Scientist: How does a helix grip a site where greasy side chains lie among polar and charged ones, spread across strands, loops and helices? That is the problem posed by this DUF1795 domain-containing protein from Alphaproteobacteria.

The target sequence is MRRVVQWIGLVLLLAGTANAQGWTAFSPEGGRCKIDMPGTPKVETTPLNSPGQTLTMTEARVQAGGATFAMSWIDYPERTALSASSDVMLDKVRDGMAAGNTLRSEKKLTLGRAQGREFTLAQANGTTTAVRLYWARNRLYQLGVTGRAGVESQPETRHFFESFALVRS

The starting minibinder, 77 residues long, is DDDDDDEEDFWGKLLKLALLFFVYFFILADDGSDDDEIEEALEQELEEFIERNPDISDEQADEMDDYAEKFLEVMLD

The predicted pose of the binder on its target:
């Protein structure tokens, strides 16, 4: 007569470490930040046509392991950024990003003096994006990891989010 | 030819559009624009965004139109 009792809970590190081979410390010029990217990012700077001024948005993006990792920033006019609290601005950005999606898991963050938000957006088709926003002076940083449902819980998503840091100019 | 089209991330373009809409929304609202002026400006920017991204399919453009409608509904509420 035989009894078999087995406990196995060790697999998660293998997937993360195998994919981590391509992680690169990334500190773009003008970004005043650093972050780990799971590969060499494609970087794009987009001019924004705004009344009375030219603004730009910079995005670094890489696809890895069935997900897309993106970090972007945009500088708002200082007058506009100073006319509202960072909480008001962050809440409006979150709500606008969530338009047409299911908003989940929202919480407030801090990073040094910067305020932030973390939340998850689920599209009707199951595509899911984990988001972090950080507001530093007049700059909005956006971190996003998009993939299938469950991407927000992957170790790679946590690595990406937790590697982000503001650096001094 | 290459397979860069498979690396295009429509979701990434949609997030860019969202950030662009925020820039226009906050600037226009701070300047005292009314809801109709804001709506018109964002719809014009959407058309220009689609023109700048010719690899966006008609179906994807429809999804962006749906997003813009939802965005305006949320922000102008």
């Amino acid at each position: 007569m035989r009894r078999v009792v087995q406990w196995i809970g060790l697999v998660l590190l293998l997937a993360g470490t195998a994919n981590a081979q391509g992680w690169t410390a990334f500190s773009p010029e003008g970004g005043r930040c650093k972050i780990d990217m799971p590969g060499t990012p494609k970087v794009e700077t987009t001019p924004l046509n705004s009344p009375g001024q030219t603004l730009t948005m910079t995005e670094a993006r890489v696809q890895a392991g069935g997900a897309t990792f993106a970090m972007s920033w945009i500088d708002y006019p200082e007058r506009t950024a100073l006319s509202a609290s960072s909480d008001v601005m962050l809440d409006k950005v979150r709500d606008g990003m969530a338009a047409g999606n299911t908003l989940r898991s929202e919480k407030k963050l801090t990073l040094g003096r910067a305020q932030g938000r973390e939340f998850t957006l689920a599209q009707a088709n199951g595509t899911t994006t984990a988001v972090r926003l950080y507001w530093a002076r007049n700059r909005l940083y956006q971190l996003g990891v998009t993939g299938r449902a469950g991407v927000e819980s992957q170790p790679e998503t946590r690595h990406f989010f937790e590697s982000f840091a503001l650096v001094r100019s | 030819d290459d397979d860069d089209d498979d690396e295009e991330d429509f979701w990434g373009k949609l997030l860019k559009l969202a950030l662009l809409f925020f820039v226009y929304f906050f600037i226009l609202a701070d300047d005292g624009s009314d809801d109709d002026e804001i709506e018109e400006a964002l719809e014009q920017e959407l058309e220009e965004f689609i023109e700048r991204n010719p690899d966006i399919s008609d179906e994807q453009a429809d999804e962006m139109d749906d997003y813009a409608e939802k965005f305006l509904e949320v922000m102008l509420d």

Colleague: The binder's first helix lies along the target's strands, while its third meets the target around Gly96. Every structure and effect here is computed rather than measured.

Scientist: Binder Lys16 forms salt bridges with target Glu44 and Glu59, and binder Phe26 meets target Tyr76, Met89 and Lys92. Is the binder improved by Lys16→Gln with Phe26→Trp?

Colleague: It appears not; predicted binding hardly changes, so the start remains the running best. Gln16 loses the bridges, while Trp26 trades target Tyr76 for Thr80 and Ala84. A loss and a gain may cancel.

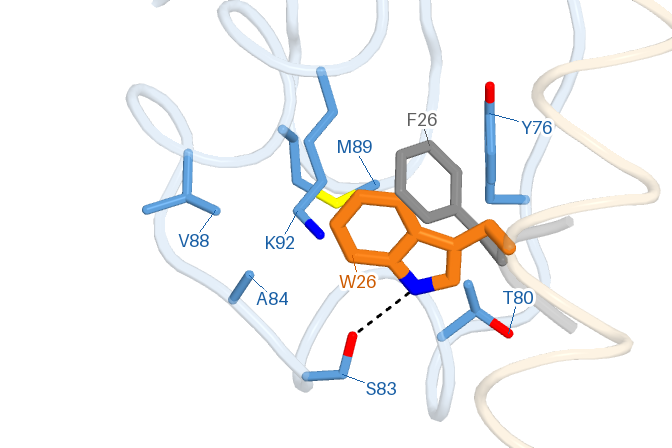
Phe26→Trp near target Tyr76, Met89 and Lys92, with the old side chain gray, the new one orange and target residues blue. Each close-up shows one of several predicted models, with close polar atoms joined by dashes; the description keeps to bonds found in a majority of the models.

Scientist: Binder Glu8 only grazes target Gln63, and binder Leu15 grazes target Met97 and Gln142. Will the target be bound less tightly after Glu8→Tyr with Leu15→Phe?

Colleague: No, more tightly in the prediction, and both carry forward. Tyr8 lies against target Gly66, Thr127, Thr146 and Gly147 and hydrogen-bonds to Arg148's backbone. Phe15 meets target Met97, Leu121 and Thr129. The rings probably fill underused space, though their shares are unknown.

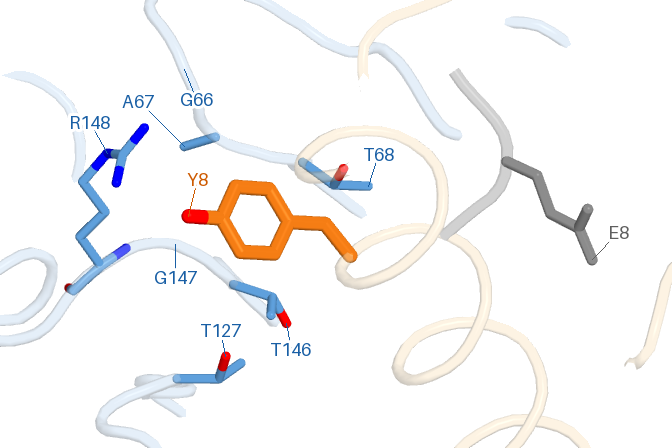
Glu8→Tyr near target Thr127, Thr146 and Arg148, with the old binder laid onto the new pose.

Scientist: Binder Trp11 rests on target Gln123, Thr127 and Thr146, and binder Val23 on target Leu48, Ile74 and Tyr76. What is expected of Trp11→Tyr with Val23→Ala?

Colleague: Binding is likely improved, and both are kept. Tyr11 retains target Gln123 and Thr127, Ala23 retains Leu48, and binder Ile27 gains target Leu55. Smaller side chains may let the helix settle better, but the contacts alone don't explain the gain.

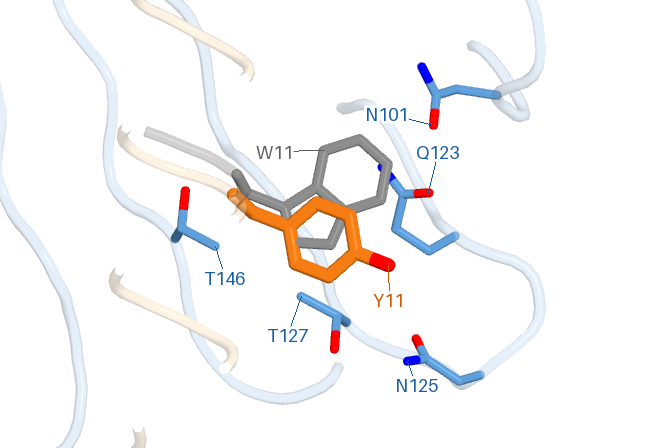
Trp11→Tyr near target Gln123, Thr127 and Thr146.

Scientist: Binder Tyr8 spans target Gly66, Thr127 and Thr146 through Arg148. Is Tyr8→Ile affinity-enhancing, affinity-reducing or neutral?

Colleague: Affinity-enhancing, by prediction, so Ile8 joins the running best. It gives up the backbone hydrogen bond and sits against target Ala67, Thr146 and Gly147, while binder Asp9 gains a hydrogen bond to target Gln63. A compact, branched side chain seems to suit these small neighbours.

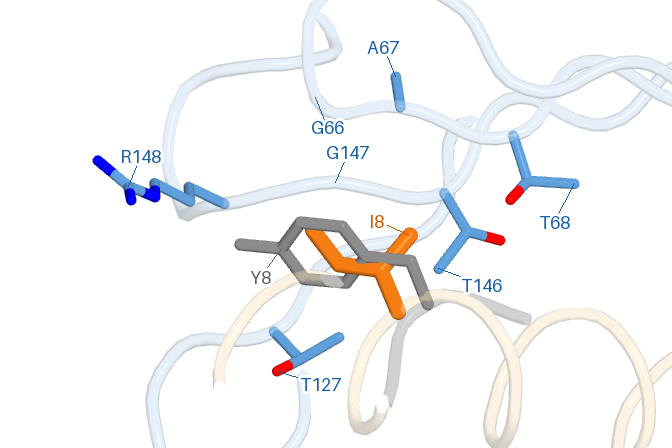
Tyr8→Ile near target Ala67, Thr146 and Gly147.

Scientist: In the third helix, binder Lys70 leans on target Ala99 and Gly100. Does Lys70→Leu improve the binder?

Colleague: It appears not; modelled binding is about the same, and Lys70 stays. Leu70 keeps target Ala99, suggesting that this loop contact makes little use of the charge.

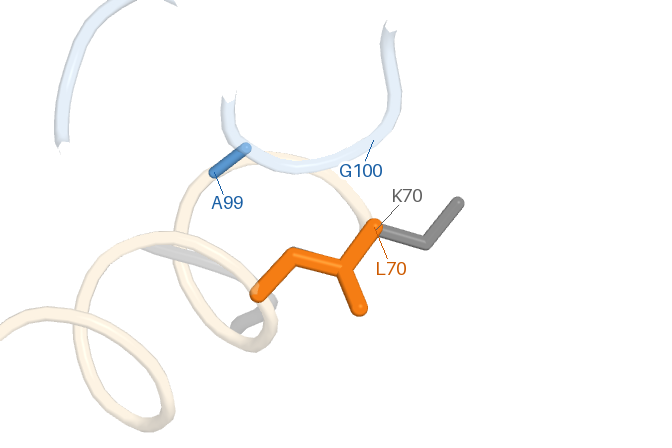
Lys70→Leu beside target Ala99 and Gly100.

Scientist: Binder Ile8 sits on target Ala67, Thr146 and Gly147, and binder Leu20 on target Thr46, Leu48 and Met57. Will binding loosen after Ile8→Leu with Leu20→Tyr?

Colleague: Yes, it is predicted to be far weaker, and neither is kept. Leu8 swaps target Ala67 for Gly66, and Tyr20 has the same neighbours as before. Binder Phe22 and Ala23 both lose target Tyr76. The larger ring or the altered branching may shift the helix, but neither mutation is isolated.

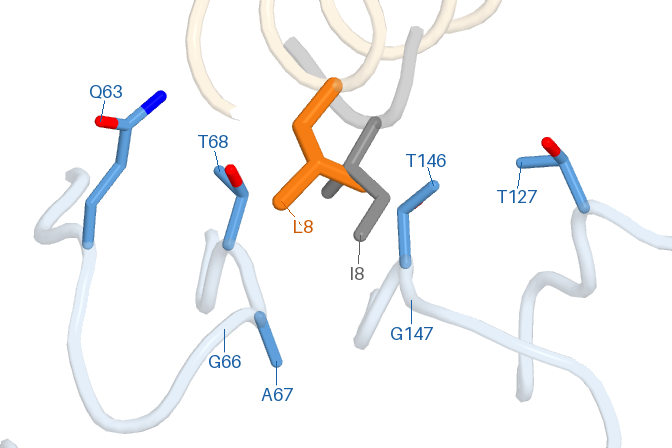
Ile8→Leu near target Gly66, Ala67 and Thr146.

Scientist: Binder Ile27 contacts target Leu55 and Tyr76. How should Ile27→Val compare with the running best?

Colleague: Binding is likely comparable, so Ile27 stays. Valine reaches the same target residues, which suggests that isoleucine's extra carbon adds little.

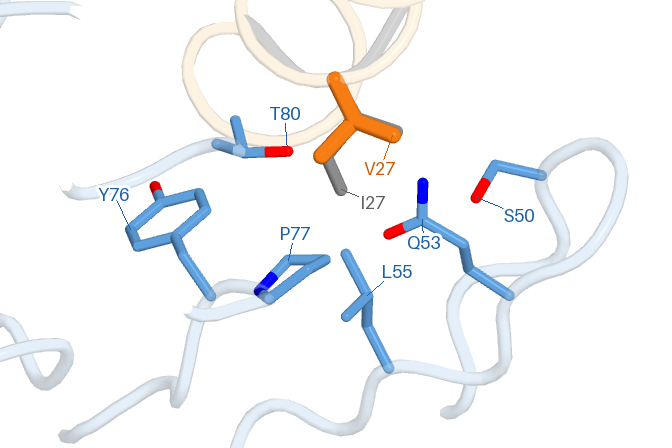
Ile27→Val near target Leu55 and Tyr76.

Scientist: Binder Ile8 still meets target Ala67, Thr146 and Gly147. Binder Tyr24 lies on target Leu48 and hydrogen-bonds to Asn49's backbone. How would you classify Ile8→Val with Tyr24→Val?

Colleague: Neutral in the prediction, and neither is adopted. Val8, branched like isoleucine, keeps the same neighbours. Val24 scarcely reaches target Leu48, but binder Glu48 picks up a hydrogen bond to target Asn49, perhaps compensating.

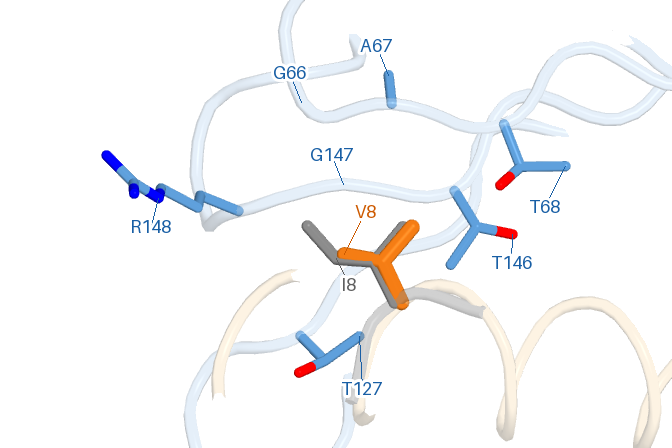
Ile8→Val near target Ala67, Thr146 and Gly147.

Scientist: Binder Phe15 touches target Met97, Asn101, Leu121 and Thr129, and binder Ile27 touches target Leu55 and Tyr76. Is the binder improved by Phe15→Leu with Ile27→Val?

Colleague: It appears not; computed binding is similar, and the running best stands. Leu15 meets target Met97, Thr129 and Gln142, and Val27 keeps its partners. Since Val27 alone is also neutral, position 15 seems not to need a ring in this setting.

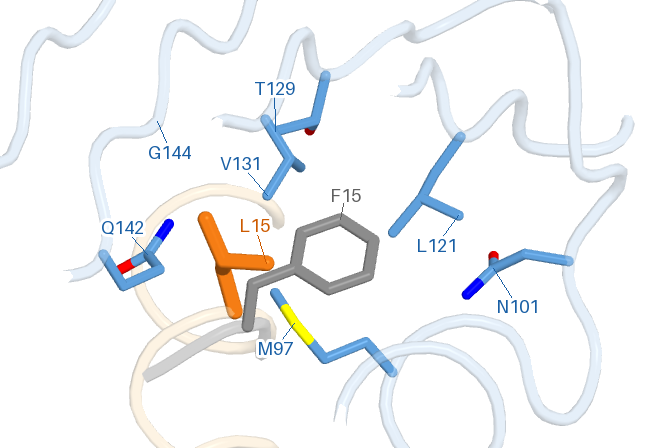
Phe15→Leu near target Met97, Thr129 and Gln142.

Scientist: Binder Phe15's neighbours include polar target Asn101 and Thr129. Will the target be held less tightly after Phe15→Tyr?

Colleague: No, about equally tightly as modelled, and Phe15 stays. The hydroxyl hydrogen-bonds to target Asn101 and Gln123. Those bonds may only repay the cost of taking polar groups out of water.

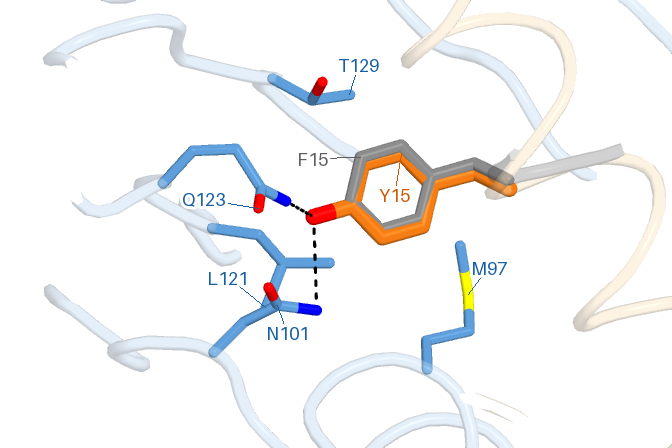
Phe15→Tyr near target Asn101 and Gln123.

Scientist: Binder Tyr24 and Tyr67 hydrogen-bond to the target backbone at Asn49 and Gly96, respectively. What is the expected outcome of Tyr24→Phe with Tyr67→Phe?

Colleague: Binding is likely impaired, and greatly, so both tyrosines stay. Both bonds vanish. Phe24 still lies along target Leu48 through Ser50, whereas Phe67 only brushes target Gly96, Met97 and Ala99. Because the Val24 candidate tolerates losing that tyrosine, position 67 is the stronger suspect, though it is never changed alone.

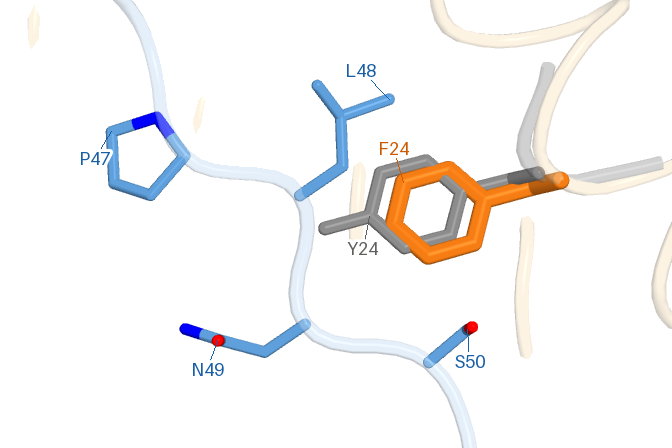
Tyr24→Phe near target Leu48, Asn49 and Ser50.

Scientist: Binder Glu7 hydrogen-bonds to target Asn125, binder Leu19 meets target Met57 and Gln142, and binder Phe26 meets target Tyr76, Thr80 and Met89. Which class fits Glu7→Asn, Leu19→Gln and Phe26→Ile together?

Colleague: Affinity-enhancing, as computed, and all three carry forward. Asn7 makes little contact, and Ile26 keeps the ring's partners. Gln19 retains its neighbours and adds hydrogen bonds to target Ser72 and Gln142, while binder Phe15 gains target Val131, Leu143 and Gly144. Satisfying polar groups on the strands plausibly helps, but the credit belongs to the set.

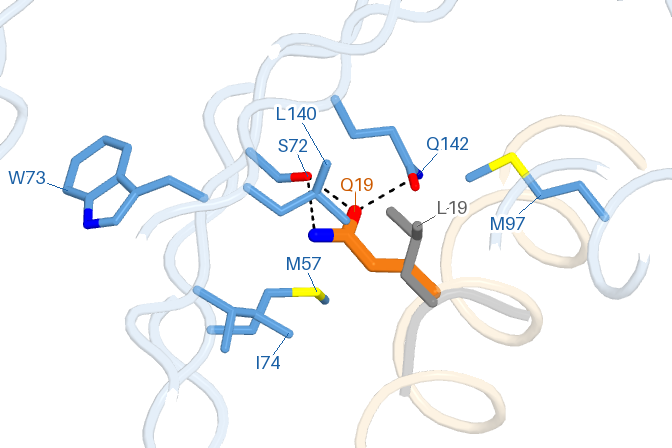
Leu19→Gln near target Met57, Ser72 and Gln142.

Scientist: Binder Lys70 still leans on target Ala99 and Gly100. Does Lys70→Leu improve this running best?

Colleague: It appears not; predicted binding is again about level, and Lys70 stays. Leu70 only skims both target residues, so this contact probably contributes little.

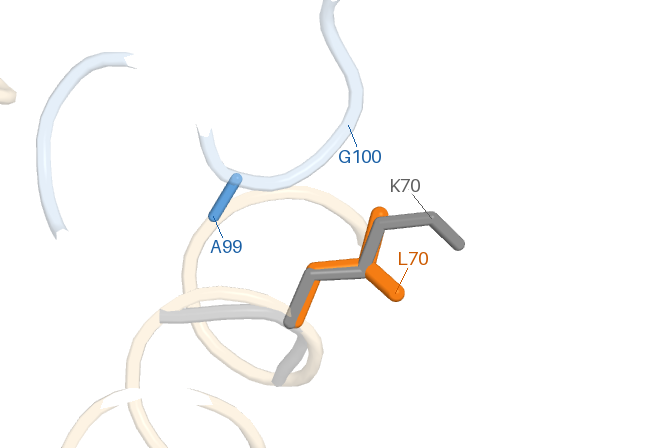
Lys70→Leu beside target Ala99 and Gly100.

Scientist: Binder Phe71 covers target Gly96. Will the target be bound less tightly after Phe71→Asn?

Colleague: Yes, less tightly by prediction, so Phe71 stays. Asn71 keeps the contact and even hydrogen-bonds to that glycine's backbone. Glycine leaves a flat patch, which a ring probably covers better than a small amide does.

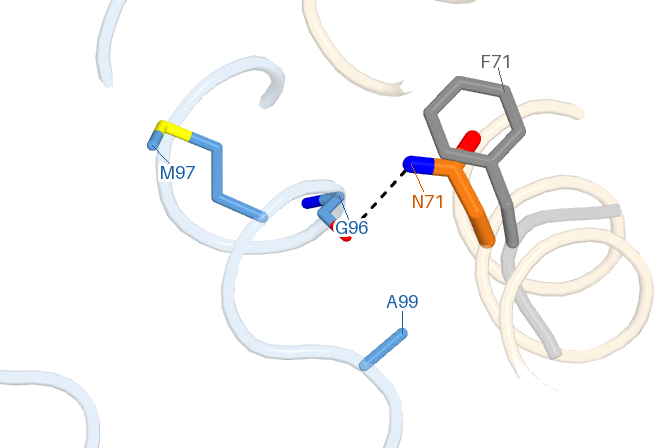
Phe71→Asn near target Gly96, Met97 and Ala99.

Scientist: Binder Phe22 nestles among target Tyr76, Lys92, Val93 and Trp135. How is Phe22→Tyr expected to compare?

Colleague: Binding is likely impaired, and Phe22 is retained. Tyr22 hydrogen-bonds to target Met89's backbone but loses Trp135. Binder Ile26 also loses target Thr80, and binder Ile27 loses target Tyr76. The hydroxyl seems a poor fit for this largely nonpolar pocket and may displace its neighbours.

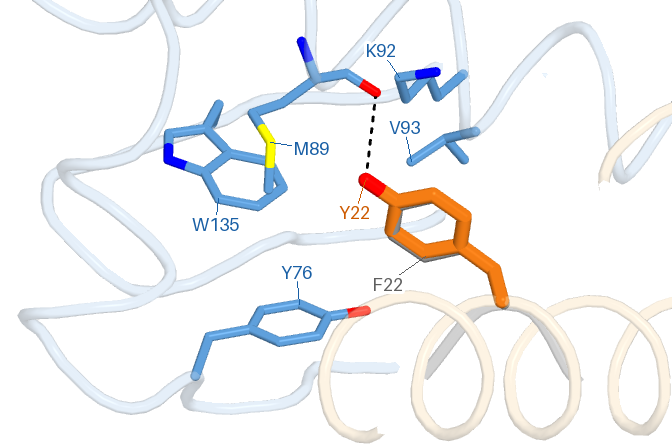
Phe22→Tyr near target Tyr76, Met89 and Trp135.

Scientist: Binder Asn7 hardly reaches target Asn125 and Thr127, while binder Val74 rests on target Asp95 and Ala99. How would you classify Asn7→Leu with Val74→Ser?

Colleague: Predicted to be neutral, and neither is kept. Both new side chains make only glancing contact with those same target residues, suggesting that these positions are peripheral.

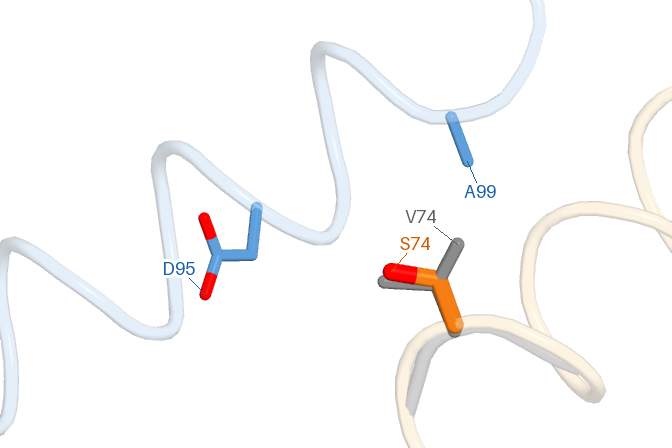
Val74→Ser beside target Asp95 and Ala99.

Scientist: Which design is best overall?

Colleague: The one with Glu7→Asn, Glu8→Ile, Trp11→Tyr, Leu15→Phe, Leu19→Gln, Val23→Ala and Phe26→Ile. It is predicted to bind far better than the start, with a confidently modelled interface.

Its sequence is DDDDDDNIDFYGKLFKLAQLFFAYFIILADDGSDDDEIEEALEQELEEFIERNPDISDEQADEMDDYAEKFLEVMLD

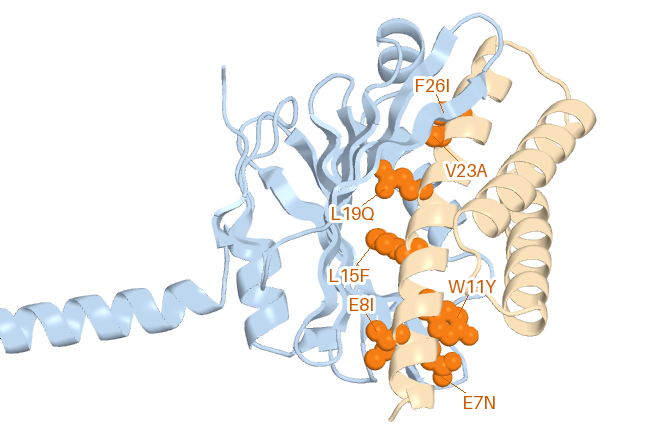
The whole final complex, with the target pale blue, the binder pale orange and side chains that differ from the start as orange spheres.

Scientist: What does this target want from a binder?

Colleague: Along the binder's first helix, the predictions favor a compact, branched side chain at 8 against target Ala67 and Thr146, a sizeable hydrophobic one at 15 against target Met97, and phenylalanine at 22 beside target Val93 and Trp135. Tyr11, Ala23, Ile26 and Gln19, which bonds to target Ser72 and Gln142, are favored only as parts of combinations. In the third helix, the predictions favor Phe71 over target Gly96 and probably Tyr67's hydroxyl on that residue's backbone. Binder positions 7, 70 and 74 look permissive, and 27 accepts either isoleucine or valine.

They argue against tyrosine at 22, asparagine at 71, pairing Leu8 with Tyr20, and removing the hydroxyls at 24 and 67 together. An added hydrogen bond is no guarantee of better predicted binding here, especially when it costs a good nonpolar fit.